Client: The target is a core-binding (CB) domain-containing protein from Burkholderiaceae, with this sequence: MGGSVETEMDRASFISRSKAEANTLEDIINRYIADVSPTQRSGADAIIRLRDTCRNTLAKLSVAALTPRAEAAYRDERLNEVKPATVIRELALLSAIINHARREWDINTPILSS

The starting design is a 68-residue minibinder: NFLYTPLAEMPYGRQVVETYEYLVRRGIITREEARDFISRFERIVMGGLDMEEILRVIDELERRIDAN

The two are predicted to dock like this:
Amino acid sequence: MGGSVETEMDRASFISRSKAEANTLEDIINRYIADVSPTQRSGADAIIRLRDTCRNTLAKLSVAALTPRAEAAYRDERLNEVKPATVIRELALLSAIINHARREWDINTPILSS
Amino acid sequence: NFLYTPLAEMPYGRQVVETYEYLVRRGIITREEARDFISRFERIVMGGLDMEEILRVIDELERRIDAN
């Protein structure tokens, strides 16, 4: 383990990683429900779908563990279990929630932009 | 044969696009249908979260898939 010097220039990245390590996807979903759903006109159905997503094992992972590899593995496994439309729904909702967390709460996944 | 979209540059977005491309390759939906679904979802995510619209788009997709 050559854990060496943490760079001082990367303080903002360190803070962002700490937030991602401190929150699970389930935490983010619950926070979204508390902050946003009451202001939308049809929040009841969305709340039900989001709570169903929280029962998903992927939602138990910390945000820091949501890598492109983990996302691809989840997609591939779910396509063996449920209909493709269900998989697209799950991924689309996750994308929306993660983008919301990034924009509004500065909680970032370990996904590099291409 | 990639479906080009800004959605692919967002978290989880690449996997969503790849799943749509899979459905096209399997002949379950057409390329035009995949672009329409992706465009509608992208607009919702980029313009602020509206879960009712997301659910409606996904319900429509599910009906198309079940019909095939």

Where do they meet?

Consultant: On a mostly helical face of the target. Its I88, L91, A92, L94 and I98 form a nonpolar stretch, bordered by charged residues such as R49, E71, R75 and R89. The binder covers this face with three helices and their adjoining loops. Every structure and outcome here reflects a computer model's prediction of the interface, not a laboratory measurement.

Client: Let's call the best design so far the template, and compare each variant with it. What does L55E do, in the binder's third helix?

Consultant: This variant is expected to be a stronger binder, and it becomes the template. Binder L55 rests against target A46 and R49, whereas E55 forms salt bridges with target R49 and R89. A polar side chain probably suits these arginines better than a greasy one. Other contacts move too: binder F41 reaches target I88, while binder E52 loses its hydrogen bond to target S42.

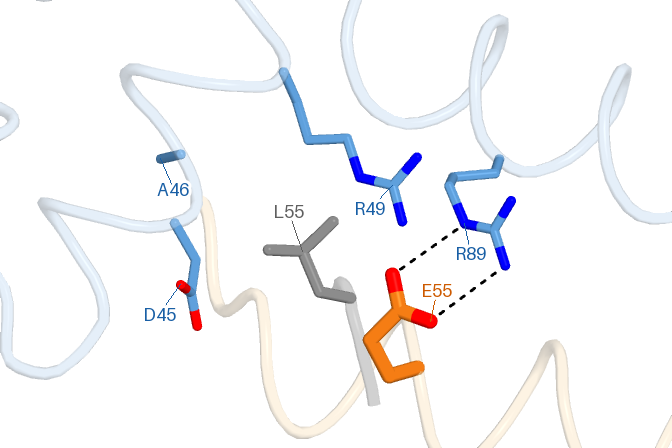
L55E with target R49 and R89, showing the old side chain in gray, the new one in orange and target residues in blue. In every panel, a dashed line is a polar contact in that particular model; some don't hold up in repeat predictions, and the text doesn't count them.

Client: What about Q15F, in the first helix?

Consultant: A weaker binder is expected, so Q15 stays. The glutamine lies against target E71 and R75, and with phenylalanine the binder cannot be placed reliably. A bulky nonpolar ring may fit poorly between those charged residues, though there are no dependable new contacts to confirm that.

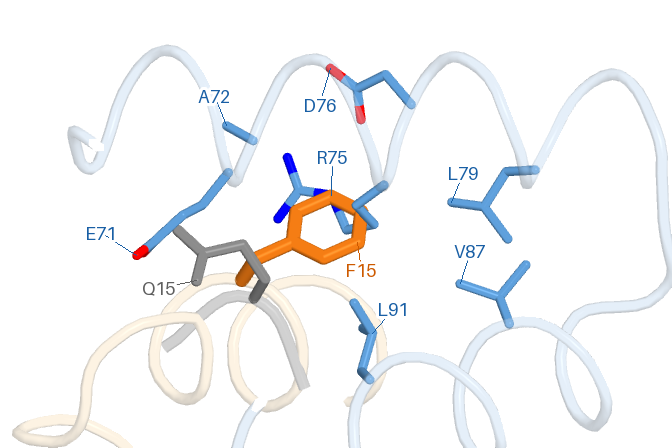
Q15F laid onto the template's pose, with target E71, A72, R75 and L91.

Client: And P11M, in the loop before that helix?

Consultant: It is expected to be a weaker binder and is set aside. Binder P11 touches target I98 and T109, and its backbone hydrogen-bonds to target S95. Methionine finds no lasting partner, and the whole binder shifts. Its neighbors lose contacts as well, binder M10 with target N99 and binder Y12 with target L91. Proline's rigid ring may hold this loop in a shape that fits the site.

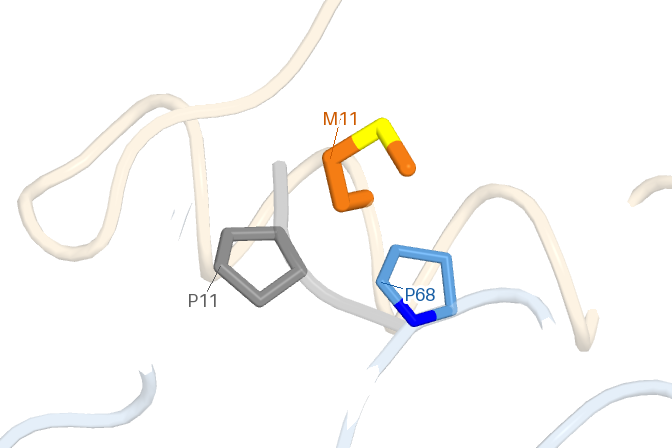
P11M near target P68, with the old binder laid onto the new pose.

Client: How does Y12F fare, next door?

Consultant: The replacement is expected to give a stronger binder and is carried forward. Both rings sit among target L91, L94 and I98, with a backbone hydrogen bond to target E71. Phenylalanine also reaches target L58, while the contact with S95 drops out. The likely reading is that this largely nonpolar pocket prefers a ring without a hydroxyl, which is costly to take out of water.

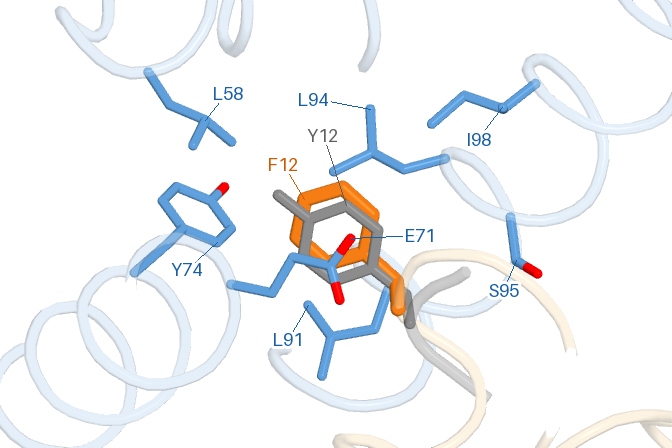
Y12F among target L58, E71, L91, L94 and I98.

Client: What happens with E62Q, in the third helix?

Consultant: Predicted binding is about the same, and the template keeps E62. Either side chain leans on target A85, a contact that needs no charge. The salt bridge from binder E52 to target R41 disappears without evident cost.

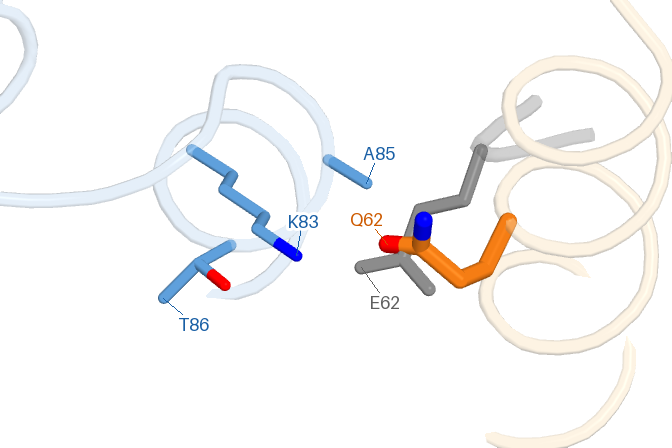
E62Q beside target K83, A85 and T86.

Client: And E52L, near the start of that helix?

Consultant: It is expected to be neither a stronger nor a weaker binder, so it is not adopted. Binder E52 pairs with target R41. Leucine instead lies against target S42 and hydrogen-bonds to it through the backbone, while binder M51 picks up target Y32. These exchanges may balance, or the position may simply contribute little.

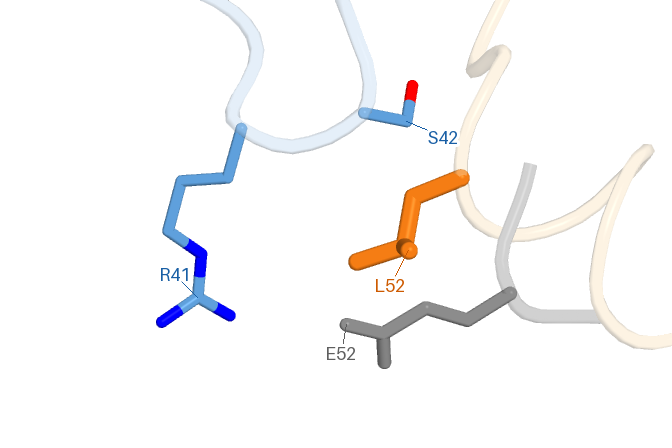
E52L with target R41 and S42.

Client: Back in the loop, what does F12K do?

Consultant: This variant is expected to be a far weaker binder, and F12 stays. The phenylalanine nestles among target L58, L91, L94 and I98, while the lysine variant has no trustworthy predicted arrangement on the target. Presumably a flexible, charged chain is a poor substitute for a ring in such nonpolar surroundings.

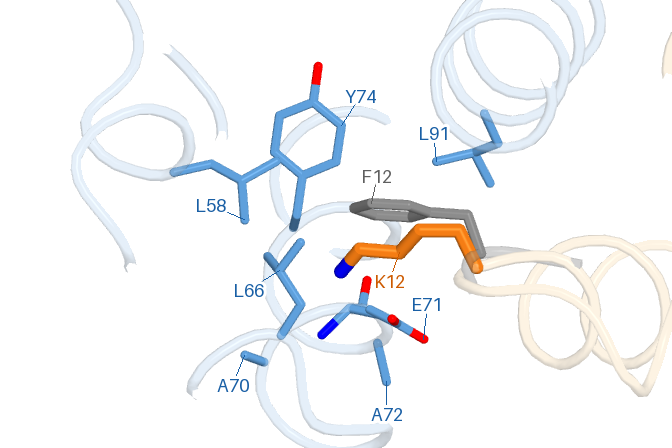
F12K laid onto the template's pose, with target L58, E71, Y74 and L91.

Client: How about M51Q, in the third helix?

Consultant: A comparable binder is expected, which leaves the template alone. Glutamine keeps methionine's contact with target A46 and adds a hydrogen bond to target Y32. A new hydrogen bond need not bring a net gain, since both partners give up bonds to water to form it.

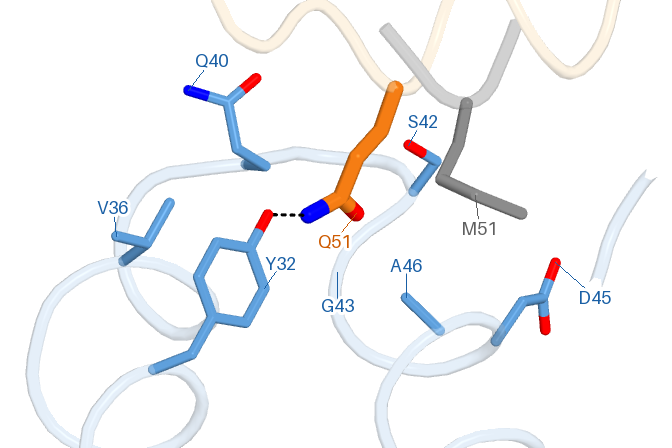
M51Q with target Y32, Q40, S42 and A46.

Client: What comes of E52H?

Consultant: Expected binding hardly moves, and E52 remains. Histidine only grazes target R41 and S42, in place of glutamate's salt bridge to R41. Elsewhere, binder F12 gains target S95. As with leucine, the bridge looks dispensable, as ion pairs exposed to water often are.

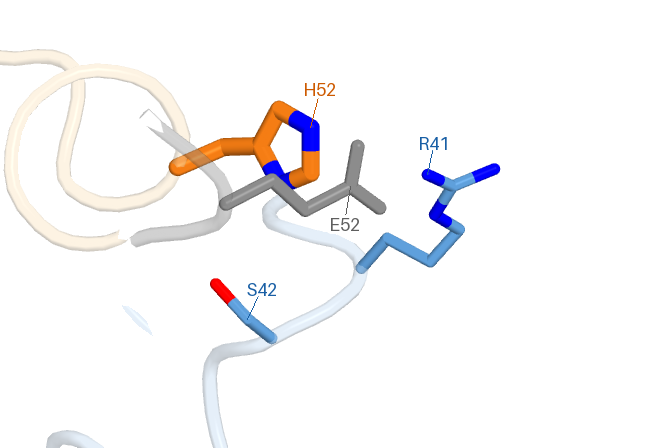
E52H beside target R41 and S42.

Client: And L49S, in the loop between the second and third helices?

Consultant: The variant is expected to bind about as well as the template, which keeps L49. That leucine touches target Y32, L93 and A96, whereas serine holds no consistent contact. Binder M51 gains target Y32 and might partly compensate, but the contacts do not really explain why the loss is tolerated.

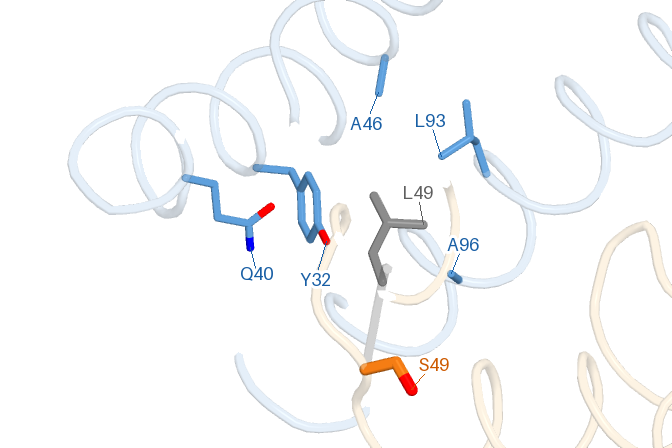
L49S with target Y32, L93 and A96.

Client: What does the prediction say about E52A?

Consultant: It is expected to be a similar binder, so the template stands. Alanine gives up the salt bridge with target R41 and merely brushes target S42, while binder M51 gains target Y32. With leucine, histidine and alanine all tolerated, the side chain at binder position 52 seems to carry little of the interface.

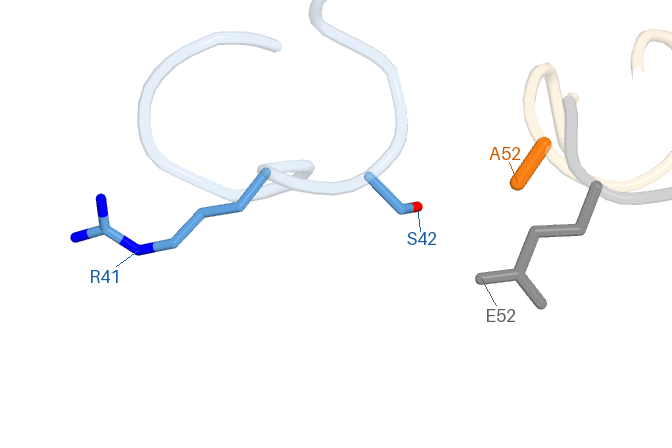
E52A next to target R41 and S42.

Client: How does Y20F do, in the first helix?

Consultant: A far stronger binder is expected, and this is the new template. Both tyrosine and phenylalanine lie against target I88, so the direct contact does not explain the size of the gain. Around it, binder F12 gains target S95, binder Q15 gains target L91 and binder M51 gains target Y32, while binder E52 loses its bridge to target R41. Removing the hydroxyl may let the helix settle better on the nonpolar surface.

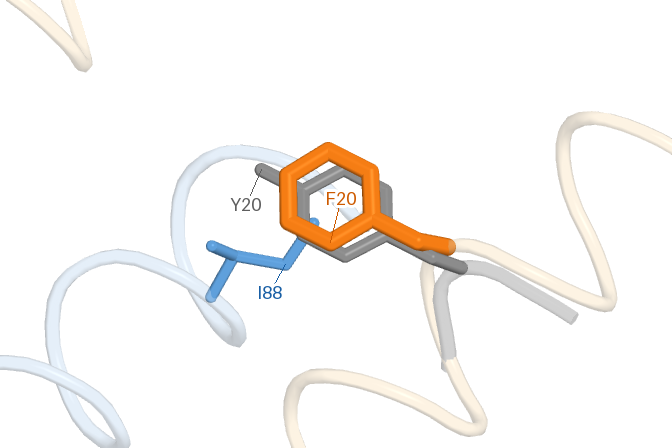
Y20F with target I88.

Client: And I58L, midway along the third helix?

Consultant: That replacement is expected to make a weaker binder, so I58 is retained. Both isomers touch target I88 and R89. Along the helix, binder L61 loses target A85 as binder I65 gains it, and binder E52 loses a hydrogen bond to the backbone of target S42. The different branching may alter how the helix sits, although the contacts at position 58 itself show no cause.

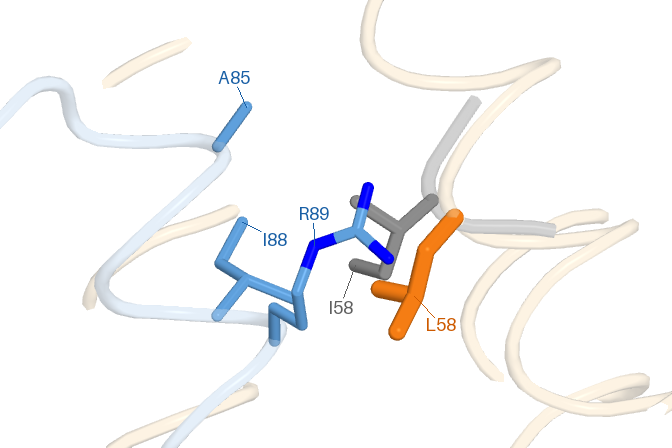
I58L among target A85, I88 and R89.

Client: What does E62Q do on the current template?

Consultant: Again, binding is expected to be essentially unchanged, and E62 stays. Glutamine preserves the contact with target A85, and binder M51 slips away from target Q40. The charge at this position appears optional in both backgrounds.

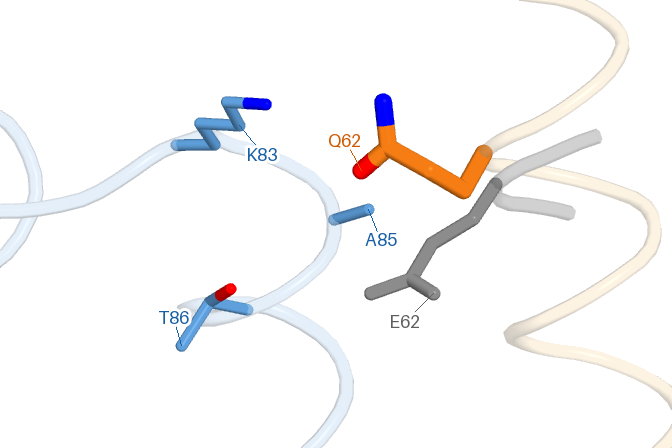
E62Q with target K83, A85 and T86.

Client: And F12K on this template?

Consultant: Here too it is expected to be a far weaker binder, and it is dropped. This time the lysine can be placed. It hydrogen-bonds to the backbone of target L66 and touches target E71, S95, I98 and T109, but the ring's contacts with target L58, L91 and L94 are gone. The new polar contact apparently cannot make up for leaving those leucines.

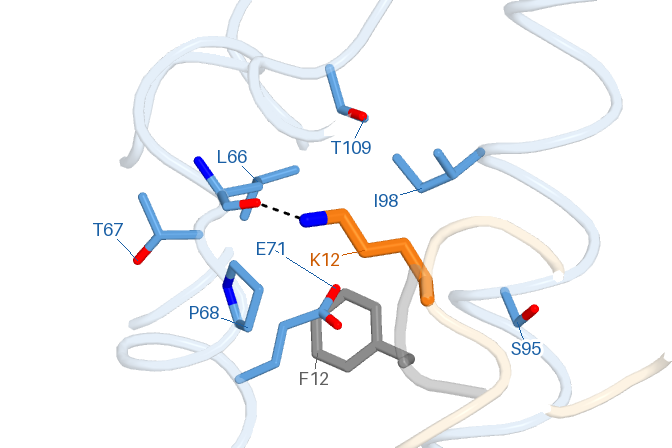
F12K with target L66, E71, S95, I98 and T109.

Client: What about E18D, in the first helix?

Consultant: An equivalent binder is expected, so the template keeps E18. Aspartate is one carbon shorter but still forms the salt bridge with target R75, whose long, flexible side chain can probably adjust. Since both residues are acidic, this does not tell us whether the charge is needed.

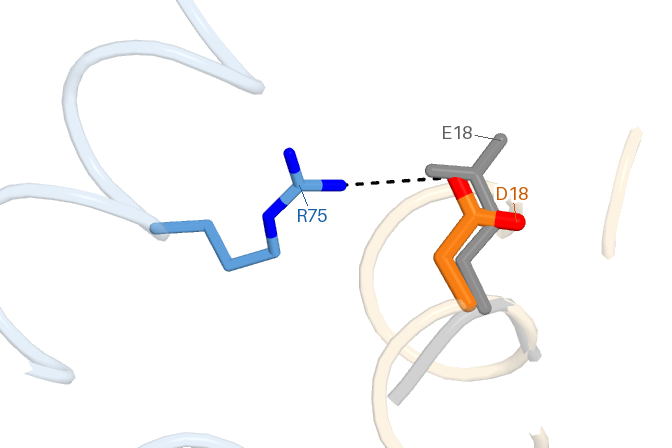
E18D with target R75.

Client: How does I54L fare, in the third helix?

Consultant: It is expected to be a stronger binder and takes over as the template. Binder I54 rests on target L93, yet leucine only skims target A92 and L93, so its own contacts do not explain the gain. The benefit may come from neighbors rearranging. Binder V45 moves from target A96 to A92, binder L49 gains target L93, and binder M51 trades target Y32 and Q40 for S42.

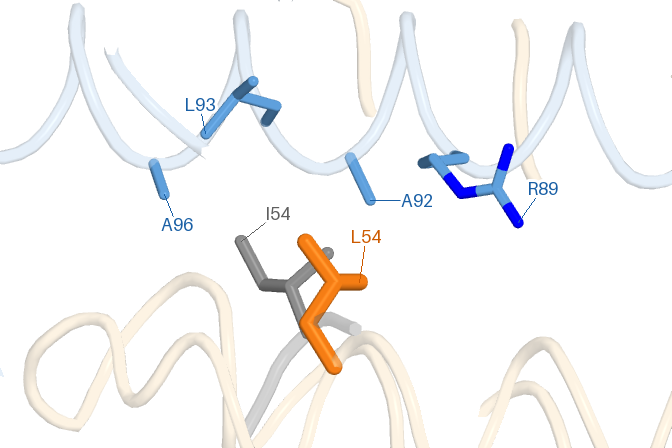
I54L with target R89, A92, L93 and A96.

Client: And E55T, one residue along?

Consultant: Predicted binding stays about level, and E55 is kept. Threonine lacks glutamate's salt bridges to target R49 and R89, making only faint contact with target D45 and R89. Binder E62 loses its bridge to R89 as well. This qualifies the reading of L55E: its benefit may owe more to removing leucine from a charged patch than to forming salt bridges, though the templates differ.

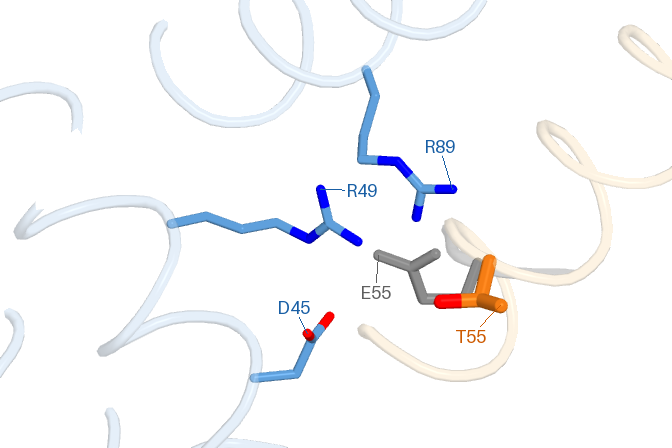
E55T with target D45, R49 and R89.

Client: Which design comes out best overall?

Consultant: The one carrying Y12F + Y20F + I54L + L55E. It is expected to be a far stronger binder than the start, and its interface is predicted with confidence. Its sequence is: NFLYTPLAEMPFGRQVVETFEYLVRRGIITREEARDFISRFERIVMGGLDMEELERVIDELERRIDAN

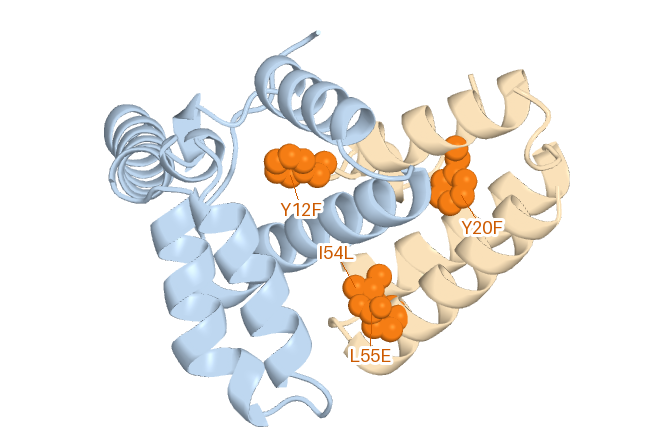
The final complex, with the target in pale blue, the binder in pale orange and the side chains that differ from the start as orange spheres.

Client: So what does this target want from a binder?

Consultant: The predictions favor well-fitted nonpolar side chains over the target's nonpolar stretch. That means phenylalanine at binder position 12, among target L58, L91, L94 and I98, and at binder position 20, against target I88. They also favor keeping binder P11 in the loop and Q15 beside target E71 and R75. In the binder's third helix, shape matters position by position, with leucine preferred at 54 and isoleucine at 58.

Toward the charged borders, the predictions favor a polar residue at binder position 55, where glutamate and threonine do about equally well, and accept either acid at 18. Binder positions 49, 51, 52 and 62 tolerate the replacements tried, even when a salt bridge or hydrogen bond comes or goes. What the predictions disfavor in the binder is lysine at 12 above all, along with tyrosine at 20 or 12, methionine at 11, phenylalanine at 15, and leucine at 55 or 58.